The target is a secretion protein from Burkholderia, or possibly one domain of it: MDLQTERKLEQFLRLLELPCSRIAPRLEFAQPPLRVFIEAVGARLVLSVARPVEAARRDDALRRLVGRCDPARHGGLVLRACVLRRDLMLSCTLDAAHDVGAWLDAHRTLRRLLDTHAGDAR

Our starting binder is a nanobody, numbered straight along its chain: QLQLVESGGGLVQAGGSLRLSCTASGSTLSMGWFRQGPGKEREFVAYINSDDGDTYYADSVKGRFTISRDNAKNTLYLQMNSLKSEDTAVYYCAAIDPRRPSPSRVWGKGTRVTVSS

Structure prediction before any mutation:
């Protein structure tokens, strides 16, 4: 990860109020009821947001979420949905050529979709 | 083709106030302000989300700057209060054009702000 991308990631985390003492290839944060993951995969950064979903609801929540991942709905942002253990997870790639505002938009998109389609509250 | 035109820059004394405007030629998604000071890299200042109007501010400007948007005028504003010499920079408006196939950002040409002591 180059220095410019690392500085942008530091700012991104600060803007989200996620404490980070040191940038690393894999980062995990609590944002209850969600968890936030950032992982360097080759030259790419992958942002993931996850929340636990009860077993009885998990398959239906995944189906609804997958139906909402159409890039046309999200300004071309490519979303991937999956189940990992107890969690329903959404992921996307953070493009190093984009500014931090675009990264903030991506995070909000993942969070809103999970809150809407995997959450129990209105 | 989306175009962004900034205005409102100028010379102002420390402690003073200035309001920047950015008019978009068409529909935009989220918009924001960035700045580049002398000898520095371009840095984030403030951002407003198109869907719910949530705002984000760099730590260096929080409490002093206010971002807002007038949807009827396709205009983004940055109210800058309690200006400091370190706020001296060229300020750039940025927006996401919903009609582009790439989610890349469109930038204005910038407006210069100089804060004198």

Every structure and every effect on binding here comes from a computer prediction, not a measurement.

The first trial is S30T, and adding it to the binder should make binding weaker. In the starting design, our template for now, Ser30 makes a hydrogen bond to Asp105 on a target helix. Threonine keeps the hydroxyl but puts a methyl group beside it, which may crowd the site or turn the hydroxyl away. That is only an inference, because the variant cannot be placed reliably on the target. We keep serine.

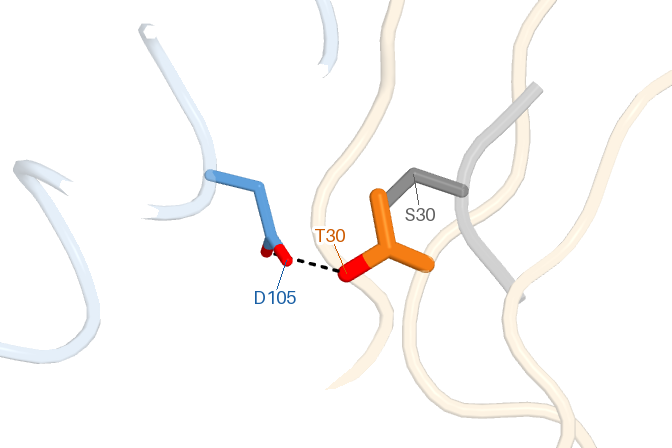
Here is S30T beside the target's Asp105, with the old side chain in gray, the new one in orange and the target in blue. These views use one predicted model apiece and draw its polar contacts as dashes; the text counts only contacts that most of the models share.

A quick pass on Y47F suggests that it hurts predicted binding. The binder's Tyr47 lies against the target's Gly101 and Asp105, and it hydrogen-bonds to both, reaching the glycine through its backbone. Phenylalanine offers the same ring without the hydroxyl. We have no dependable structure for this variant, but the natural reading is that the ring needs those hydrogen bonds to hold it in place.

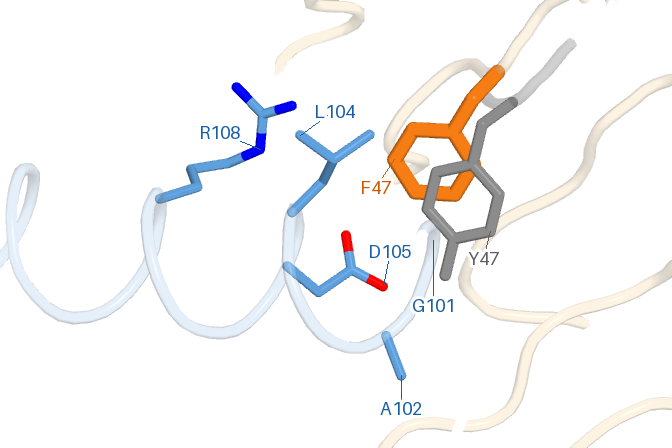
Y47F is shown with the target's Gly101, Leu104, Asp105 and Arg108.

Next is Y47T, which, per the model, probably lowers affinity for the target. Here we have a hydroxyl without a ring. Threonine holds it close to the binder's backbone, presumably too far from the target's Gly101 and Asp105 to do what tyrosine does. Its actual contacts remain uncertain, and the template is unchanged.

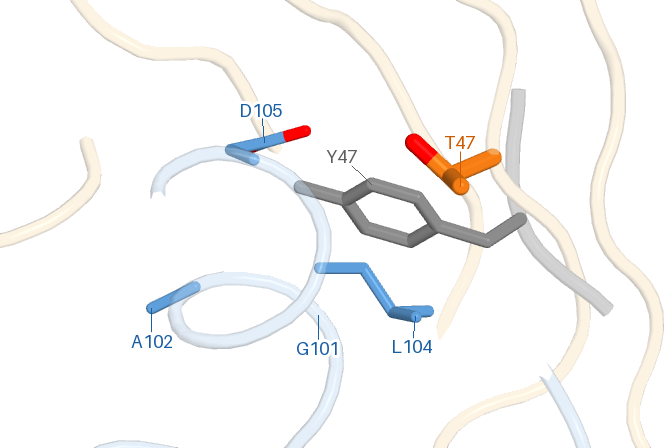
Y47T is shown with the target's Gly101, Ala102, Leu104 and Asp105.

Putting R105K into the binder should weaken binding. The binder's Arg105 rests against Asp99, in a target loop, and forms a salt bridge with it. Lysine keeps the positive charge, yet the prediction settles on no clear arrangement. Charge alone seems insufficient, perhaps because arginine reaches farther and its flat tip can engage a carboxylate more fully.

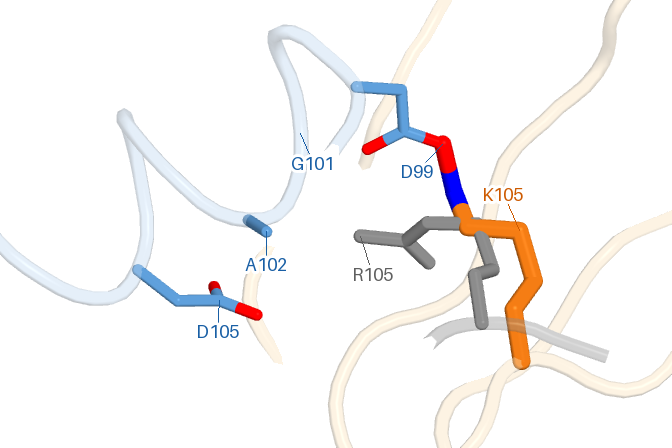
This view shows R105K with the target's Asp99, Gly101, Ala102 and Asp105.

At the same position, R105G seems to hurt binding in the prediction. Glycine has no side chain, so it can supply neither the salt bridge to the target's Asp99 nor arginine's packing against it. It may also loosen the binder's loop, though the modelled complex is too uncertain to tell us. Arginine stays.

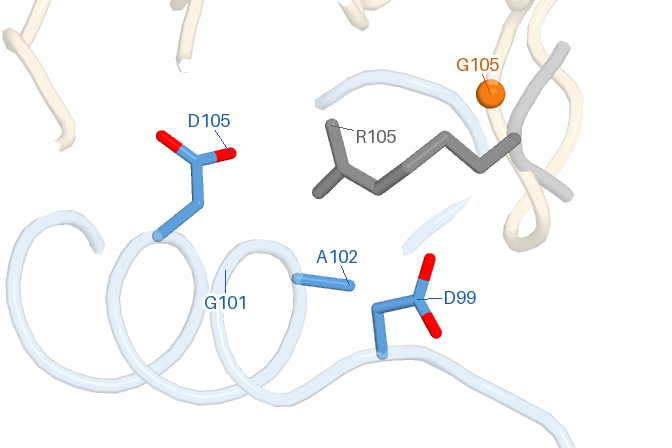
This view shows R105G with the target's Asp99, Gly101, Ala102 and Asp105.

The next trial is Y47V, and the model says it probably reduces affinity. Valine is hydrophobic, but it is short, branched and unable to make side-chain hydrogen bonds. No trustworthy placement emerges. Taken with phenylalanine and threonine, it suggests that the target's Gly101 and Asp105 call for reach, a flat surface and a polar tip together.

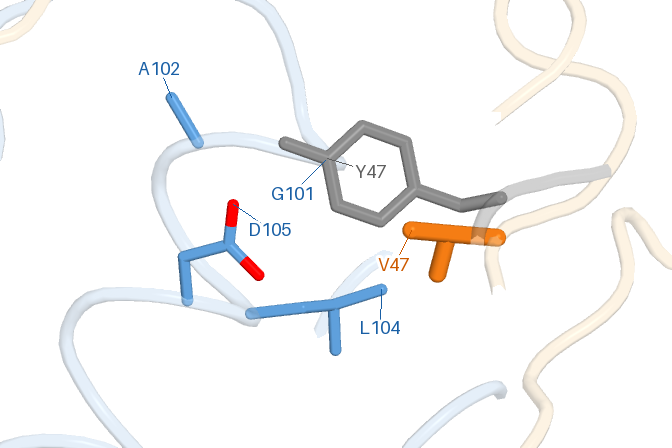
Y47V appears alongside the target's Gly101, Ala102, Leu104 and Asp105.

Adding D54A should make binding much tighter. The binder's Asp54 forms a salt bridge with the target's Arg108, while alanine only grazes that residue, so the direct contacts do not explain the gain. One possibility is that the binder's Asp51, Asp52 and Asp54 crowd too much negative charge together. Since Asp52 already pairs with the same arginine, Asp54 may cost more in repulsion and lost hydration than it returns. D54A joins the template.

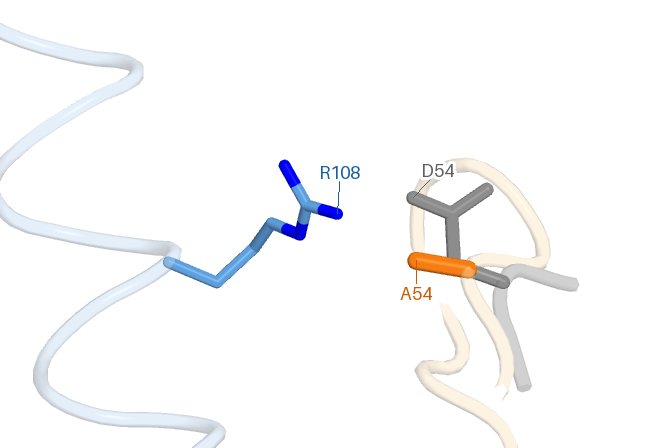
D54A appears alongside the target's Arg108.

A quick look at S102F has it roughly neutral for predicted binding. The binder's Ser102 hardly reaches the target's Gly75. With phenylalanine, the two backbones form a hydrogen bond, and the new residue settles against the target's Gly75, Leu77 and Ala102. Meanwhile, the binder's Tyr56 loses a hydrogen bond to the target's Arg108, so gains and losses may cancel. We do not carry this mutation into the next trial.

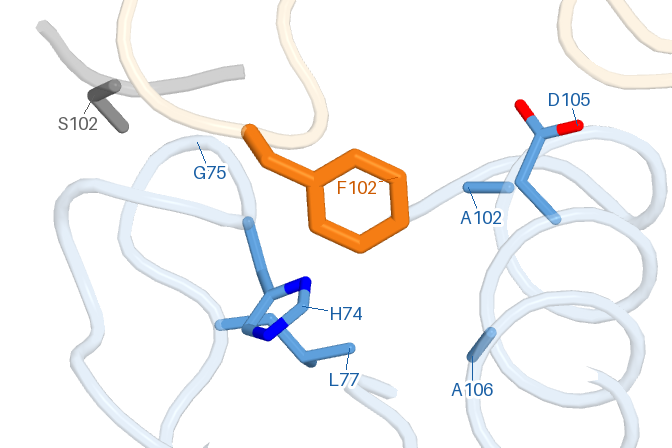
S102F is shown near the target's Gly75, Leu77 and Ala102, with the old binder laid onto the new pose.

According to the model, N49D probably lowers affinity sharply. In the template, Asn49 hydrogen-bonds to the target's Asp105 and leans on its Arg108. Aspartate has nearly the same shape, but it replaces a hydrogen-bond donor with a negative charge facing another negative charge. Repulsion is a plausible cause, although we cannot trust the variant's geometry. We keep asparagine.

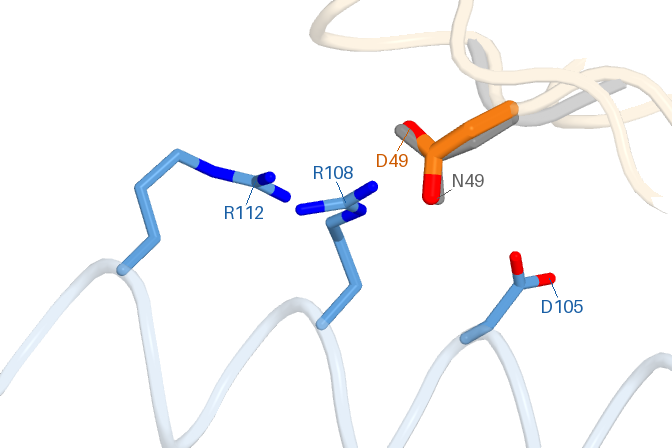
N49D is shown near the target's Asp105, Arg108 and Arg112, with the variant laid onto the earlier design's pose.

Now take Y47Q, which should make binding much weaker. Glutamine can donate and accept hydrogen bonds, but it is flexible and has no aromatic ring to lay over the target's Gly101 and Asp105. The complex again comes out poorly defined. A glycine leaves the helix backbone exposed, and tyrosine may be especially well shaped to cover that patch. Tyr47 remains in the template.

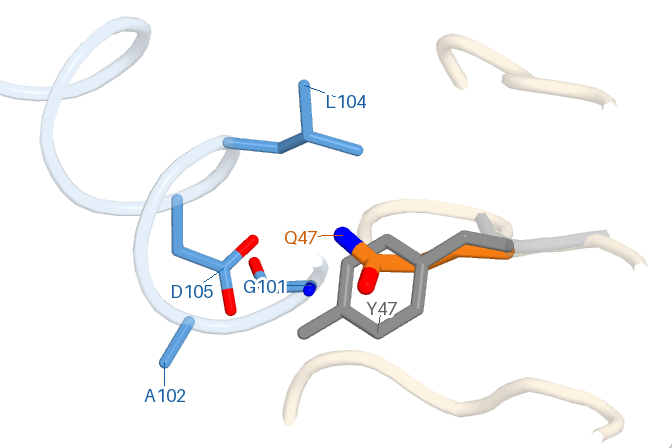
Y47Q is shown near the target's Gly101, Leu104 and Asp105, with the variant laid onto the earlier design's pose.

Moving to P103G, this one seems to help predicted binding. The template's Pro103 sits against the target's Gly75, whereas glycine makes no lasting contact with the target. The hydrogen bond from the binder's Tyr56 to the target's Arg108 also disappears, so the contacts cannot account for the improvement. Proline restricts the backbone, and releasing it may let the loop take a more comfortable shape. The template now carries D54A and P103G.

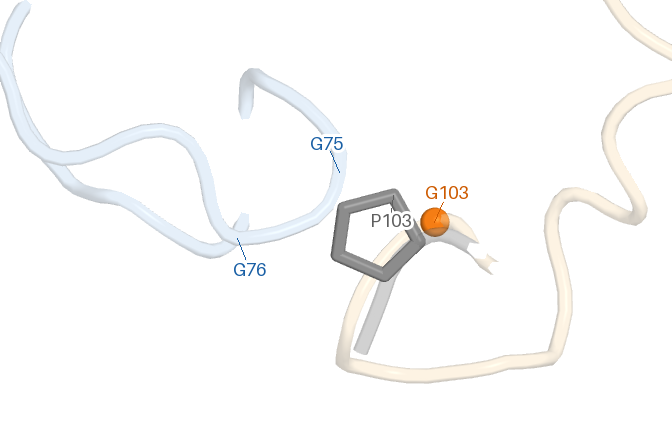
Here is P103G with the target's Gly75 and Gly76.

Per the model, R105Q probably costs affinity. Glutamine still touches the target's Asp99, but being neutral, it cannot keep arginine's salt bridge. Elsewhere, the binder's Glu41 gains a salt bridge with the target's Arg7, and the binder's Ser102 gains a backbone hydrogen bond to the target's His98. These apparently do not compensate. Together with lysine and glycine, this points to a preference for arginine itself, which we retain.

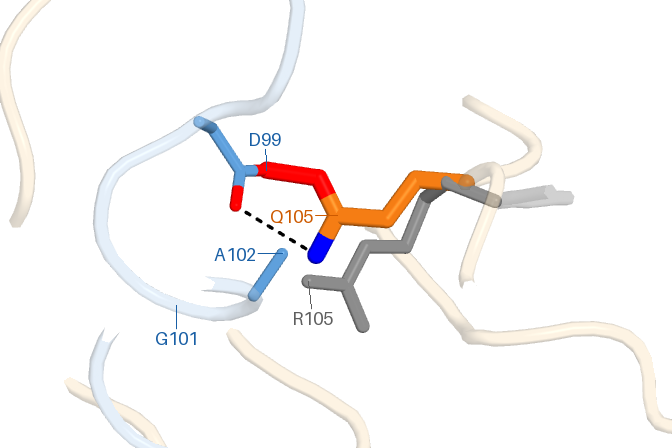
Here is R105Q with the target's Asp99, Gly101 and Ala102.

With Y56V added, binding should be far weaker. Valine meets the target's Leu15 and Leu104 just as tyrosine does, and the differences appear elsewhere. The binder's Tyr47 picks up contact with Leu104 but loses both its packing and its hydrogen bond at the target's Gly101. The binder's Asp59 also loses its salt bridge to the target's Arg14. The large ring may set how the whole binder sits, so that a smaller residue pulls other contacts out of register. Tyrosine stays.

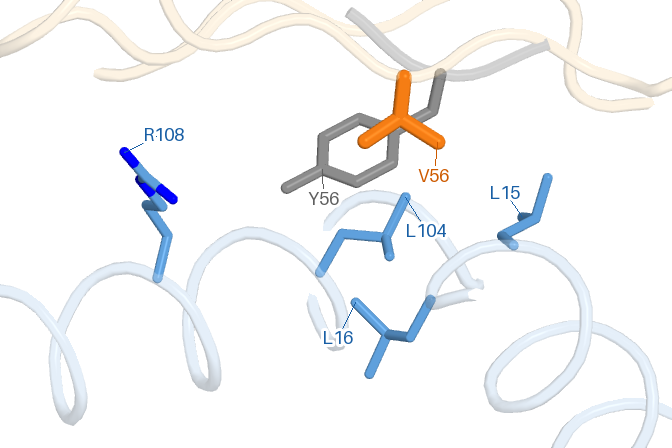
Y56V is shown among the target's Leu15, Leu16, Leu104 and Arg108.

A pass on N49K suggests that it badly hurts predicted binding. You might expect lysine to pair with the target's Asp105, the hydrogen-bond partner of the binder's Asn49. But that asparagine also lies against the target's Arg108, where a longer, positive side chain could be crowded and repelled. There is no reliable structure to check. Since aspartate also fares poorly, a compact, neutral amide seems to suit this spot between opposite charges, and we leave it in place.

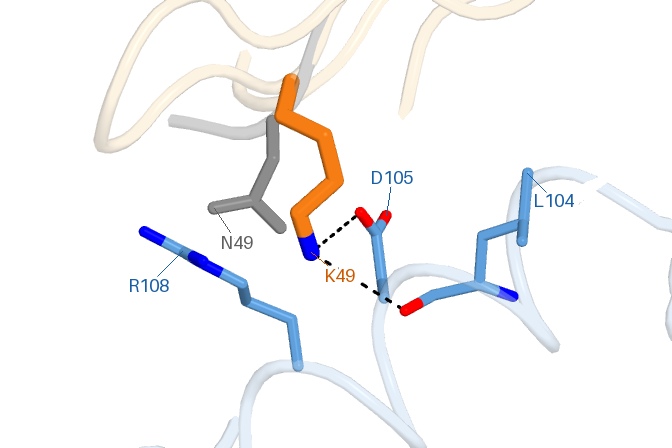
N49K is shown among the target's Leu104, Asp105 and Arg108.

We return to S102F, now on the template carrying P103G, and the model says it probably boosts affinity. Where serine only brushes the target's Gly75, phenylalanine makes a backbone-to-backbone hydrogen bond with it. It also nestles against the target's Gly75, Leu77, His98, Ala102, Asp105 and Ala106, a broader surface than in its earlier trial. The two templates differ only at binder position 103, so the neighbouring glycine may give the ring freedom to seat itself. A mutation's value can depend on its background, and this time S102F enters the template.

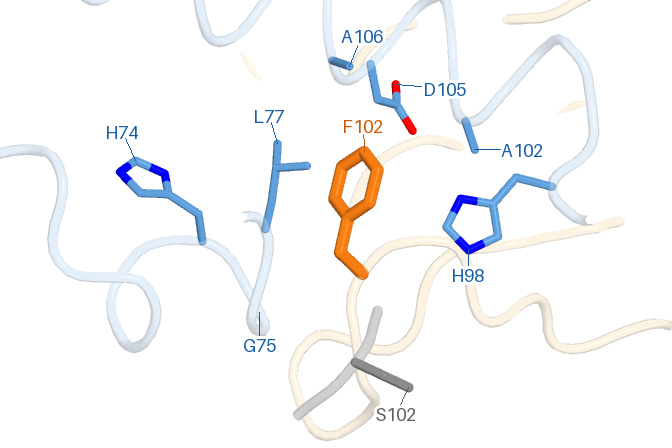
S102F is shown with the target's Gly75, Leu77, His98, Ala102, Asp105 and Ala106, with the old binder laid onto the new pose.

Adding S30K to the binder should loosen binding. Serine's hydrogen bond to the target's Asp105 goes, and lysine scarcely meets that residue despite its opposite charge. The binder's Arg105 gains a salt bridge to that aspartate and contacts with the target's Gly101. However, the binder's Asn49 lets go of the target's Asp105 and Arg108, and the binder's Tyr47 no longer presses on Gly101. As with threonine, a larger residue seems to fit poorly here, so serine stays.

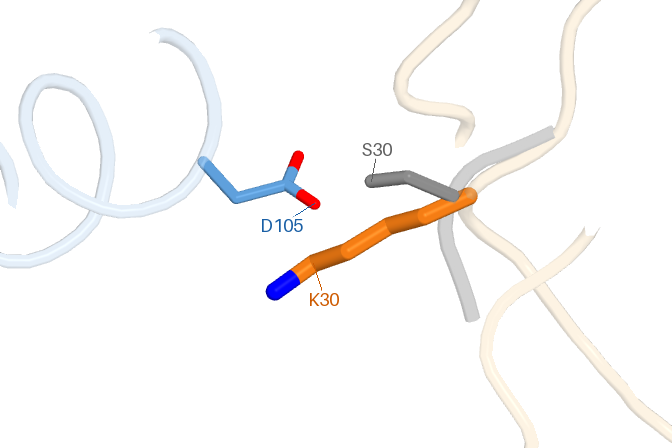
This view shows S30K beside the target's Asp105.

The best design in this series carries D54A, S102F and P103G. It is predicted to bind far better than the start, with a confidently modelled interface, and its sequence is: QLQLVESGGGLVQAGGSLRLSCTASGSTLSMGWFRQGPGKEREFVAYINSDDGATYYADSVKGRFTISRDNAKNTLYLQMNSLKSEDTAVYYCAAIDPRRPFGSRVWGKGTRVTVSS

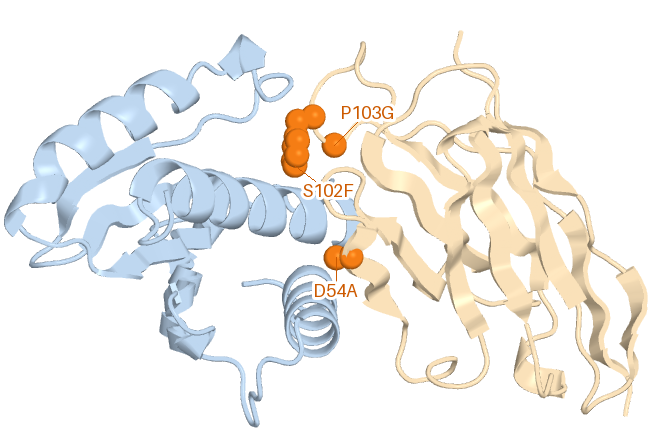
The whole final complex shows the target in pale blue and the binder in pale orange, with the side chains changed by D54A, S102F and P103G as orange spheres.

So what does this target want from a binder? The predictions favor a precise set of neutral hydrogen-bond donors around the target's Asp105. On the binder, that means a small Ser30, the amide of Asn49, and Tyr47 with both its ring and its hydroxyl. They also favor the bulk of the binder's Tyr56 against the target's Leu15 and Leu104, and arginine at binder position 105 opposite the target's Asp99. Toward the target's Gly75 and Leu77, they favor phenylalanine at binder position 102, when glycine replaces the proline beside it.

Around that core, the binder's Phe34 covers the target's Asp99, and its Phe44 covers the target's Leu15, Val100 and Leu104. The binder's Asp51, Asp52, Asp59 and Lys62 pair with the target's Arg112, Arg108, Arg14 and Glu17, respectively, though no trial tests these outer positions.

Finally, the predictions favor alanine over aspartate at binder position 54, even at the price of a salt bridge. On the binder, they argue against either charge at 49, larger residues at 30, trimming the tyrosines at 47 and 56, and treating lysine as a stand-in for arginine at 105.